# Reading a nanobody interface on UPF0250 protein CBE42_06990

Our target is UPF0250 protein CBE42_06990, from Gammaproteobacteria: MNTENESLIDFPCDFPIKVIGKSDSDIDEHVVGILLKYVSTIYEGAVRSRRSKNGNYVALTITIKVTSQTQLDQIYQALGASDRVVMIL

Our starting binder is a nanobody: EVQLVESGGGVVQPGGSLRLSCAASGSVSSINLAAWYRQAPGKQRELVALILSSGSTDSADSVKGRFTISRVNAKDTVYLQMNSLRPEDTALYYCYMWRYLRGRSYVYWGQGTLVTVSS

Computed backbone of the complex, before any changes:
Amino acid sequence: MNTENESLIDFPCDFPIKVIGKSDSDIDEHVVGILLKYVSTIYEGAVRSRRSKNGNYVALTITIKVTSQTQLDQIYQALGASDRVVMIL
Amino acid sequence: EVQLVESGGGVVQPGGSLRLSCAASGSVSSINLAAWYRQAPGKQRELVALILSSGSTDSADSVKGRFTISRVNAKDTVYLQMNSLRPEDTALYYCYMWRYLRGRSYVYWGQGTLVTVSS
């Protein structure tokens, strides 16, 4: 009688994707380039970044409009496949 | 303030070619990502191709092998070379530029240039 795992997110919604990547000059554009294959656009002010305490990593929060769980799953898979992405939160 | 100016649209026969260009006006010193979108009548706007500051590119499956995006970094000018055009490529084509600077992202859109592919 286990409940089925399924999204409780009401779509469409604005979803904050959090990504930890290696600190370099183009991690932000790399991540945005991946996301643009799955979302229609990245809006003004949607990307925020913060360097880690040690400076070796960058935490990116990217707010995107997602329309389905399938789309969101595809996004996580694409980000997870990147060598520059260390962790997806 | 930055404005994007597109040019190069027009009417062309199937199998023909067009080259779109997009130039940023104003004081834009570093565009990180540029792209072309298109919107056909009655359809949603879709990504056609993108290019990173590194020169790395990607394109929609529907245009792979036919369209090539390129950029001239010194002038923040972006091109879309469209070959082997088909009637389904008829759309309003928009330039998009994304810039990340000092923890803030900036987005710029063009007004669009019309491409019509007709027999």

The site spans a target helix from Asp28 to Lys37, a loop from Ser40 to Ala46, and a strand from Val47 to Ser49. The nanobody's CDR1 and CDR2 face the helix, while CDR3 reaches all three elements.

Every structure and binding effect here is a computed estimate, not a measurement. Numbering is sequential along each chain, rather than by an antibody scheme. Substitutions are always in the binder, and each variant is built on and compared with the template, our best design so far.

## 1. Position 106

Problem: Is Tyr106 to Asn a good or bad idea for binding?

Solution: Neither; predicted binding holds about steady, and the template stays. In CDR3, Tyr106 rests against target Glu44. Asn keeps that contact and adds a hydrogen bond, so the ring seems dispensable.

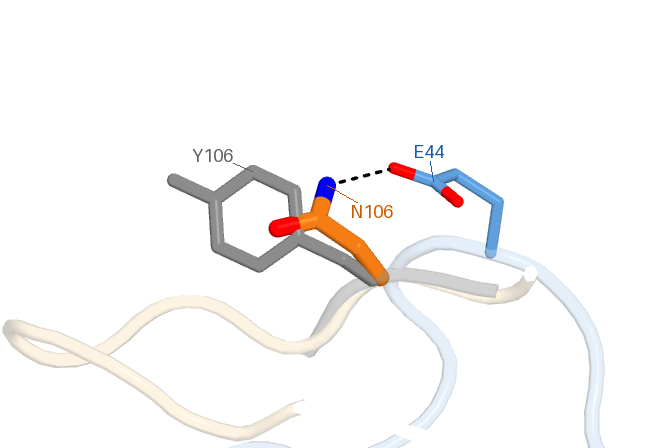
Tyr106 to Asn beside target Glu44, with the old side chain gray, the new one orange and target residues blue. The close-ups each come from a single predicted structure, whose polar contacts are dashed; a bond that most other predictions lack is treated as absent in the text.

## 2. Positions 33 and 100

Problem: Is the variant with Leu33 to Phe and Tyr100 to Phe expected to hold the target more tightly?

Solution: Seemingly not; its predicted grip loosens. Leu33 in CDR1 lies against target Val32 and Leu36, where a ring may be too bulky. Phe100 in CDR3 lacks the hydroxyl that bonds to target Ser49. The variant cannot be placed reliably, and either substitution could be responsible.

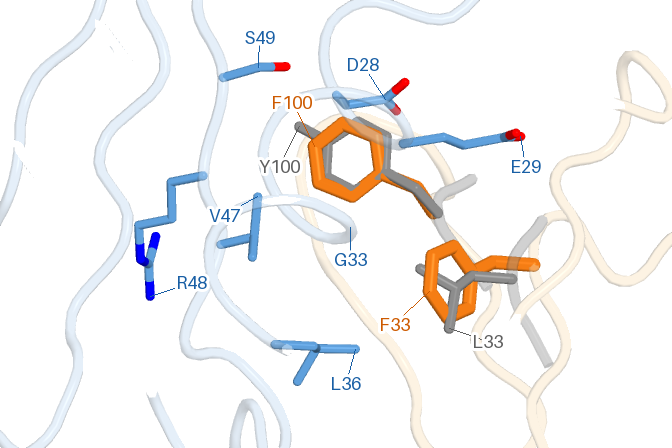
Leu33 to Phe and Tyr100 to Phe near target Asp28, Leu36 and Ser49.

## 3. Position 53

Problem: Is Ser53 to Trp likely to hurt the interaction?

Solution: Yes, it is predicted to. In CDR2, Ser53 hydrogen-bonds to target Glu29 through both backbone and side chain. Trp has no dependable modelled position, but its large ring probably disrupts this close polar fit.

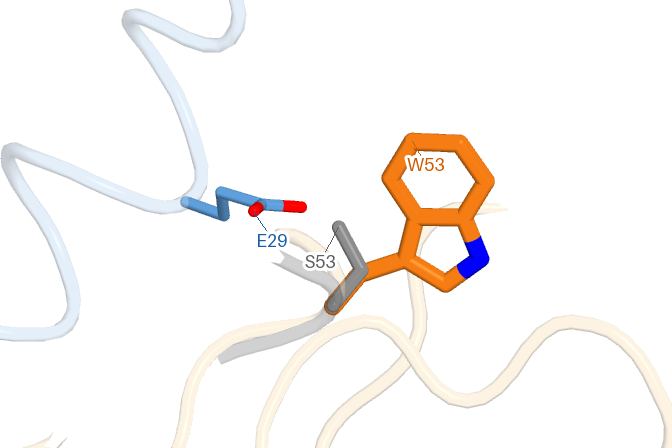
Ser53 to Trp beside target Glu29.

## 4. Positions 52, 105 and 107

Problem: Is Leu52 to Lys with Ser105 to Met and Val107 to His worth synthesizing, judging by predicted affinity?

Solution: No, it is predicted to bind worse. Leu52 in CDR2 only grazes target Glu29. In CDR3, Ser105 bonds to the target's Gly45 backbone, and Val107 leans on target Tyr43 and Glu44. Met gives up a hydroxyl and His adds polar bulk, but with the binding geometry uncertain, we cannot assign blame.

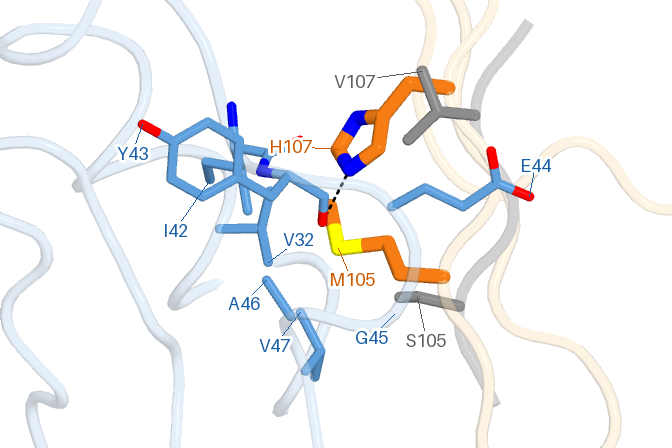
Ser105 to Met and Val107 to His along the target from Tyr43 to Val47.

## 5. Positions 58 and 106

Problem: Is Asp58 to Met with Tyr106 to Arg predicted to make a stronger binder than the template?

Solution: No, a weaker one in the prediction. Met cannot keep the salt bridge between Asp58, in CDR2, and target Lys37. Arg106 could in principle pair with target Glu44, but no trustworthy complex emerges to show what happens.

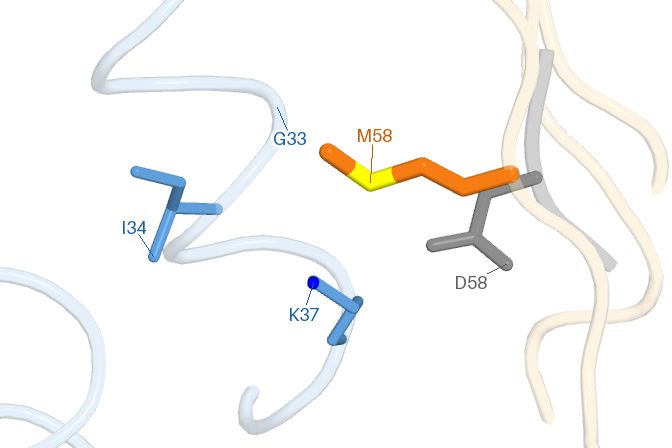
Asp58 to Met near target Gly33 and Lys37.

## 6. Positions 32 and 50

Problem: Do Asn32 to Phe and Leu50 to Gln leave computed affinity intact?

Solution: No, predicted affinity drops. Asn32 in CDR1 touches target Glu29, and Leu50 in CDR2 covers target Gly33. A greasy ring beside an acid and a long amide against the helix may each fit poorly, though their placement is unresolved.

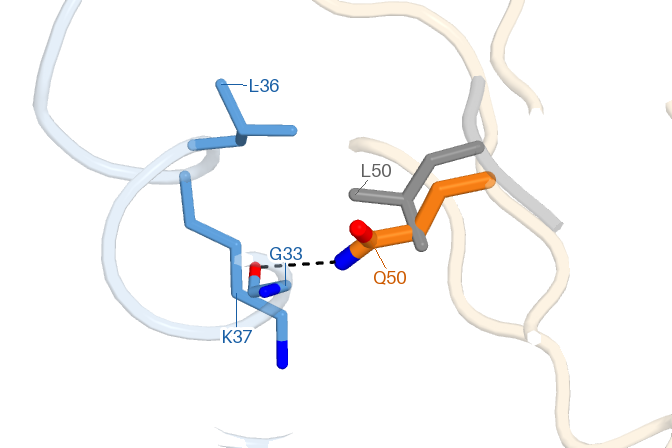
Leu50 to Gln near target Gly33, Leu36 and Lys37.

## 7. Positions 105 and 106

Problem: Is Ser105 to Tyr with Tyr106 to Arg a good or bad idea?

Solution: Neither, really; computed binding is about level, so we keep the template. Tyr105 trades serine's bond to target Gly45 for bonds to target Asp28 and Ser49, and Arg106 forms a salt bridge with target Glu44. However, binder Tyr100 loses contacts with those same Asp28 and Ser49 residues, and Val107 loses its backbone bond to target Glu44. Gains and losses apparently cancel.

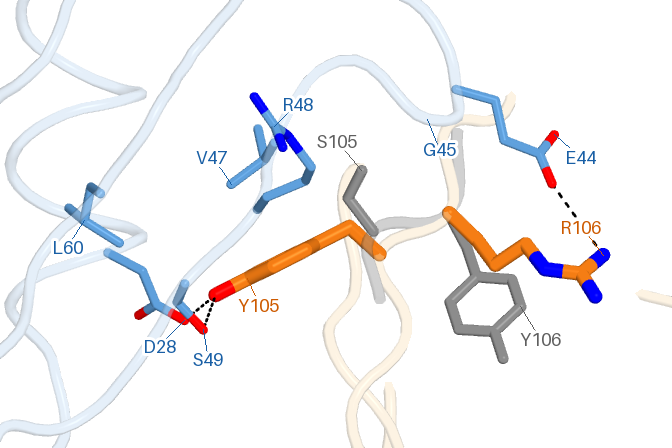
Ser105 to Tyr and Tyr106 to Arg near target Asp28, Glu44 and Ser49.

## 8. Position 53

Problem: Is the Ser53 to Val variant predicted to hold on more tightly?

Solution: Seemingly not; its modelled grip weakens and its orientation becomes uncertain. Val is far smaller than Trp, yet it too lacks a hydroxyl for target Glu29. This suggests that serine's chemistry matters as well as its size.

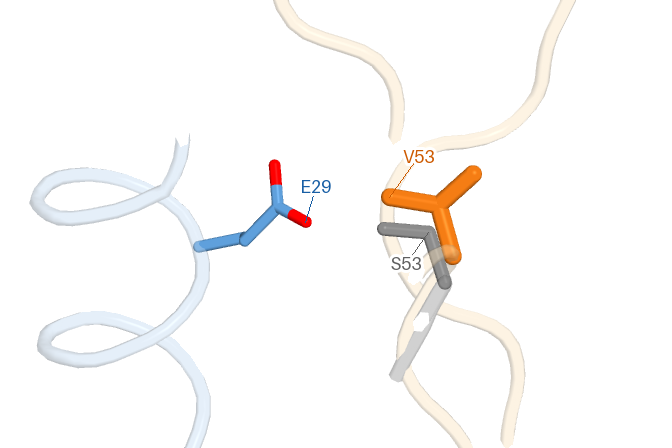
Ser53 to Val beside target Glu29.

## 9. Positions 50 and 53

Problem: Are Leu50 to Ile and Ser53 to Met likely to hurt the interaction?

Solution: Yes, they are expected to, and no convincing complex forms. Ile shifts a branch point near target Gly33, while Met again removes the hydroxyl serving target Glu29. Earlier variants make position 53 the suspect, without clearing Ile50.

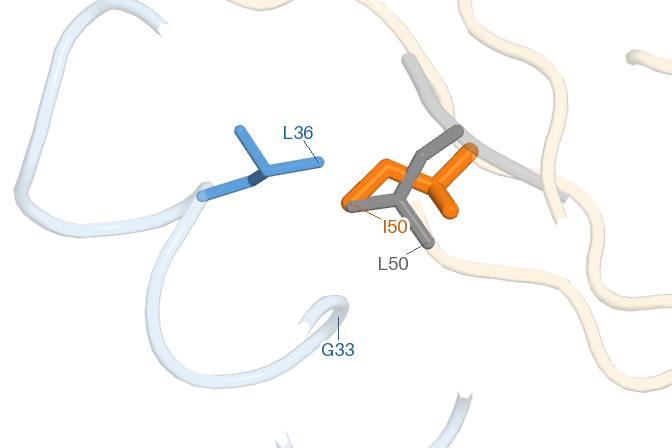
Leu50 to Ile near target Gly33 and Leu36.

## 10. Positions 98 and 107

Problem: Is Trp98 to Gly with Val107 to Arg worth making, if we go by computed affinity?

Solution: No, it is predicted to bind worse. Trp98 in CDR3 bridges the target's helix and strand, touching Asp28, Glu29, Val32 and Val47. Gly would leave a hollow there, while Arg107 brings a long charged chain toward target Tyr43. The hollow is a plausible cause, though the new arrangement is uncertain.

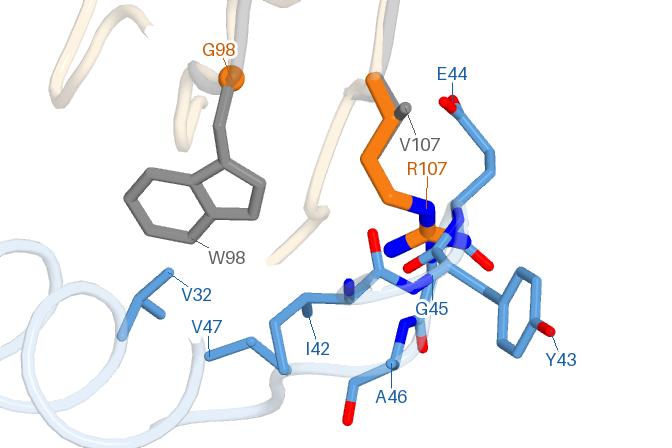
Trp98 to Gly and Val107 to Arg, laid onto the template's pose, near target Val32, Tyr43, Glu44 and Val47.

## 11. Positions 53 and 96

Problem: Is Ser53 to Arg with Tyr96 to Arg expected to bind more strongly than the template?

Solution: No, prediction puts it weaker, with no reliable fit. Arg53 might complement target Glu29, but it replaces a compact hydrogen-bonding residue. Tyr96 in CDR3 rests on target Leu36 and bonds to the target's Ile42 backbone, a partly greasy setting that may not suit a charge.

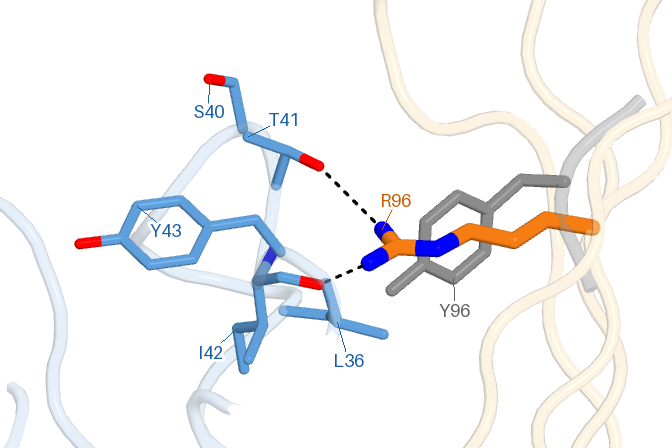
Tyr96 to Arg near target Leu36 and Ile42.

## 12. Positions 52 and 106

Problem: Does predicted affinity survive Leu52 to Met with Tyr106 to Asn intact?

Solution: No, computed affinity falls, and the complex is poorly defined. Asn106, beside target Glu44, makes little difference alone, which points to Met52 or the combination. Leu52 scarcely reaches target Glu29, so the contacts do not explain this result.

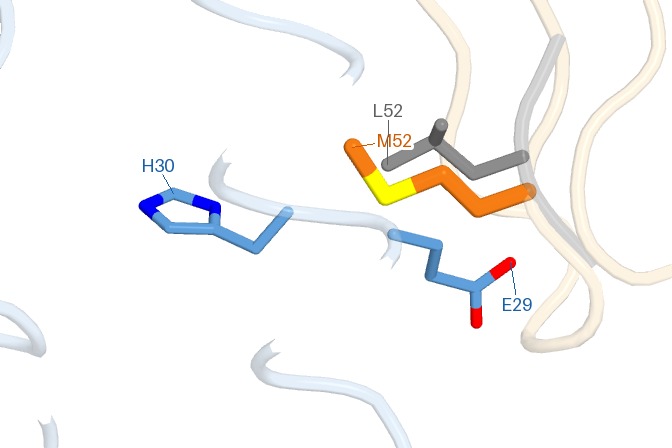
Leu52 to Met near target Glu29 and His30.

## 13. Position 105

Problem: Is Ser105 to Asn a good or bad idea?

Solution: A good idea; predicted affinity rises, and this becomes the template. Where Ser bonds only to target Gly45, Asn bonds to the target backbone at Tyr43, Gly45, Ala46 and Val47. An amide both donates and accepts hydrogen bonds, which likely suits this loop's exposed backbone.

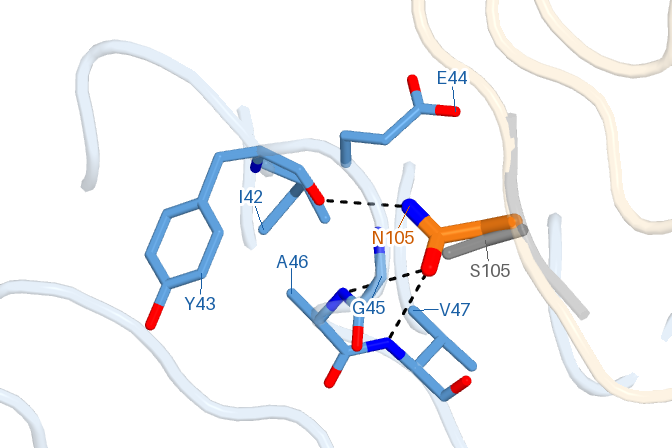
Ser105 to Asn along the target from Tyr43 to Val47.

## 14. Positions 100 and 107

Problem: Is the variant with Tyr100 to Lys and Val107 to Ala expected to hold on more tightly?

Solution: Seemingly yes, by prediction, and both substitutions carry forward. Lys100 gives up tyrosine's contact with target Val47 but gains a salt bridge to target Asp28 and still bonds to target Ser49. Ala107 keeps touching target Tyr43, although the backbone bond to target Glu44 disappears. Binder Trp109 also gains a bond to target Thr41, so the credit cannot be divided.

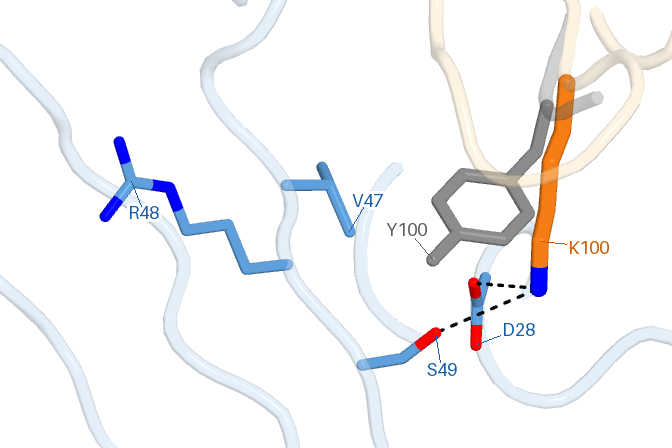
Tyr100 to Lys near target Asp28 and Ser49.

## 15. Positions 52, 53 and 98

Problem: Are Leu52 to Phe, Ser53 to Met and Trp98 to Leu likely to hurt the interaction?

Solution: Yes, the predicted damage is large, and no credible arrangement remains. All three positions touch target Glu29. Phe adds bulk, Met removes the hydroxyl, and Leu offers less surface than Trp to target Val32 and Val47. These changes may compound one another.

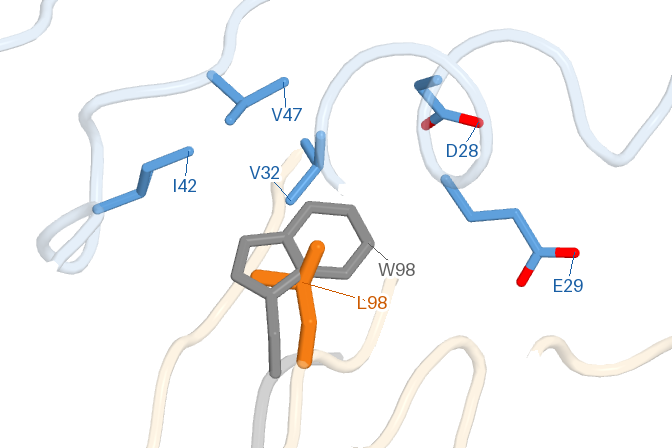
Trp98 to Leu near target Glu29, Val32 and Val47.

## 16. Positions 58 and 107

Problem: Is Asp58 to Arg with Ala107 to Val worth synthesizing, given its predicted affinity?

Solution: No, it is expected to bind worse. Arg58 exchanges the salt bridge with target Lys37 for a bond to the target's Gly33 backbone, and binder Leu47, in the framework, loses contact with target Lys37. Val107 adds packing against target Glu44, apparently too little to compensate.

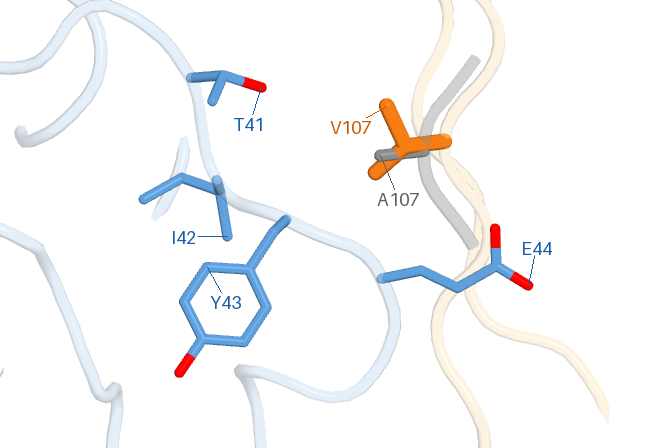
Ala107 to Val near target Tyr43 and Glu44.

## 17. Positions 58, 100 and 107

Problem: Are Asp58 to Arg, Lys100 to Leu and Ala107 to Val predicted to make a stronger binder than the template?

Solution: Yes, stronger in the prediction, and all three carry forward. Only Leu100 distinguishes this from the previous variant, so it earns the credit in this background. It abandons lysine's salt bridge and hydrogen bond, simply nestling against target Asp28 and Ser49. Arg58 again bonds to target Gly33, while Val107 recovers its backbone bond to target Glu44. Perhaps Leu lets CDR3 settle better.

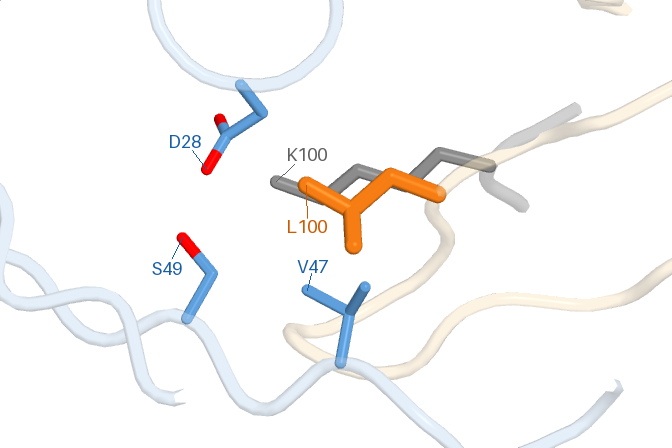
Lys100 to Leu near target Asp28, Val47 and Ser49.

## 18. Positions 50 and 104

Problem: Do Leu50 to Thr and Arg104 to Thr leave computed affinity unchanged?

Solution: No, predicted affinity actually increases, giving us a new template. Thr50 largely withdraws from target Leu36, which Leu50 touches in the preceding template. In CDR3, Arg104 merely brushes target Val47, whereas Thr104 bonds to its backbone. That bond may help, but neither substitution is tested alone. The gain comes despite binder Arg58 approaching the like charge of target Lys37.

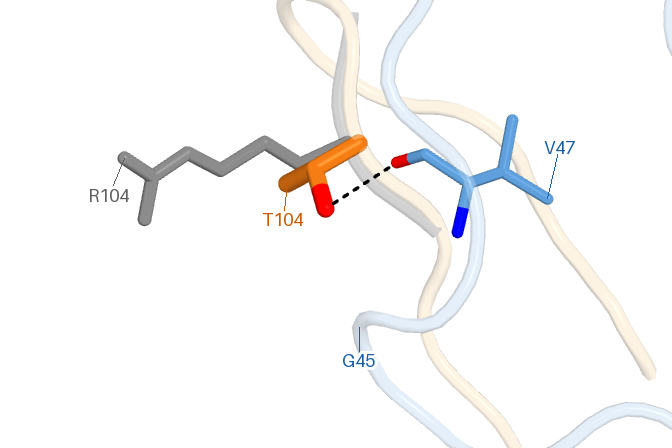
Arg104 to Thr near target Gly45 and Val47.

## 19. Positions 104 and 105

Problem: Is Thr104 to Arg with Asn105 to Phe a good or bad idea?

Solution: A bad idea; predicted binding drops sharply, and the complex becomes uncertain. Both outgoing residues bond to the target backbone, Thr104 at Val47 and Asn105 from Tyr43 to Val47. Earlier templates accommodate Arg104, so Phe105, whose ring cannot replace the amide's bonds, is the likelier cause.

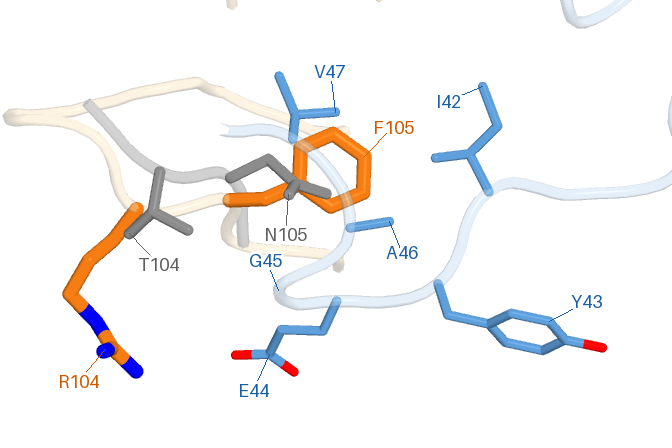
Thr104 to Arg and Asn105 to Phe along the target from Tyr43 to Val47.

## What this target wants

The best design is variant 18: EVQLVESGGGVVQPGGSLRLSCAASGSVSSINLAAWYRQAPGKQRELVATILSSGSTRSADSVKGRFTISRVNAKDTVYLQMNSLRPEDTALYYCYMWRLLRGTNYVYWGQGTLVTVSS

It carries Leu50 to Thr, Asp58 to Arg, Tyr100 to Leu, Arg104 to Thr and Ser105 to Asn. Its modelled interface is confident, and it is predicted to bind far better than the starting nanobody.

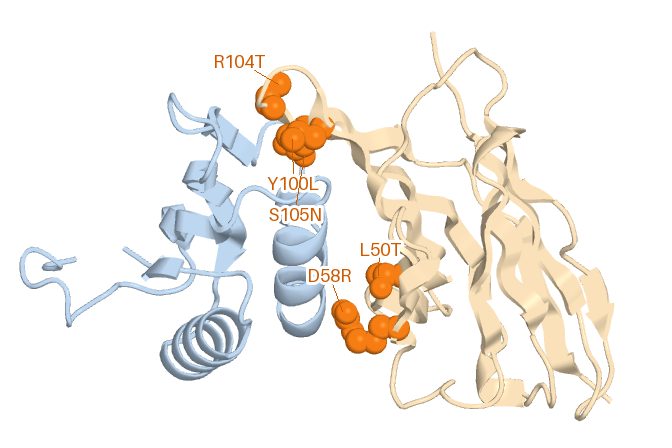
The final complex, with the target pale blue, the binder pale orange and side chains that differ from the start as orange spheres.

Along the target's loop and strand, the predictions favor small polar side chains that bond to backbone: Asn105 most clearly, with Thr104 beside it. Binder Tyr37, Tyr96, Gly103 and Val107 add further hydrogen bonds. Position 106 appears more forgiving.

Against the target helix, they favor keeping Ser53 for Glu29, the broad ring of Trp98 over Val32, and Leu33 against Val32 and Leu36, though the last two are changed only in combinations. Leu suits position 100, and neither the salt bridge there nor the one at position 58 appears essential.

The predictions argue against replacing Ser53 with bulky or greasy residues, shrinking Trp98, or stripping position 105 of its hydrogen bonding. Overall, they favor close fit and backbone hydrogen bonds over simply matching charges.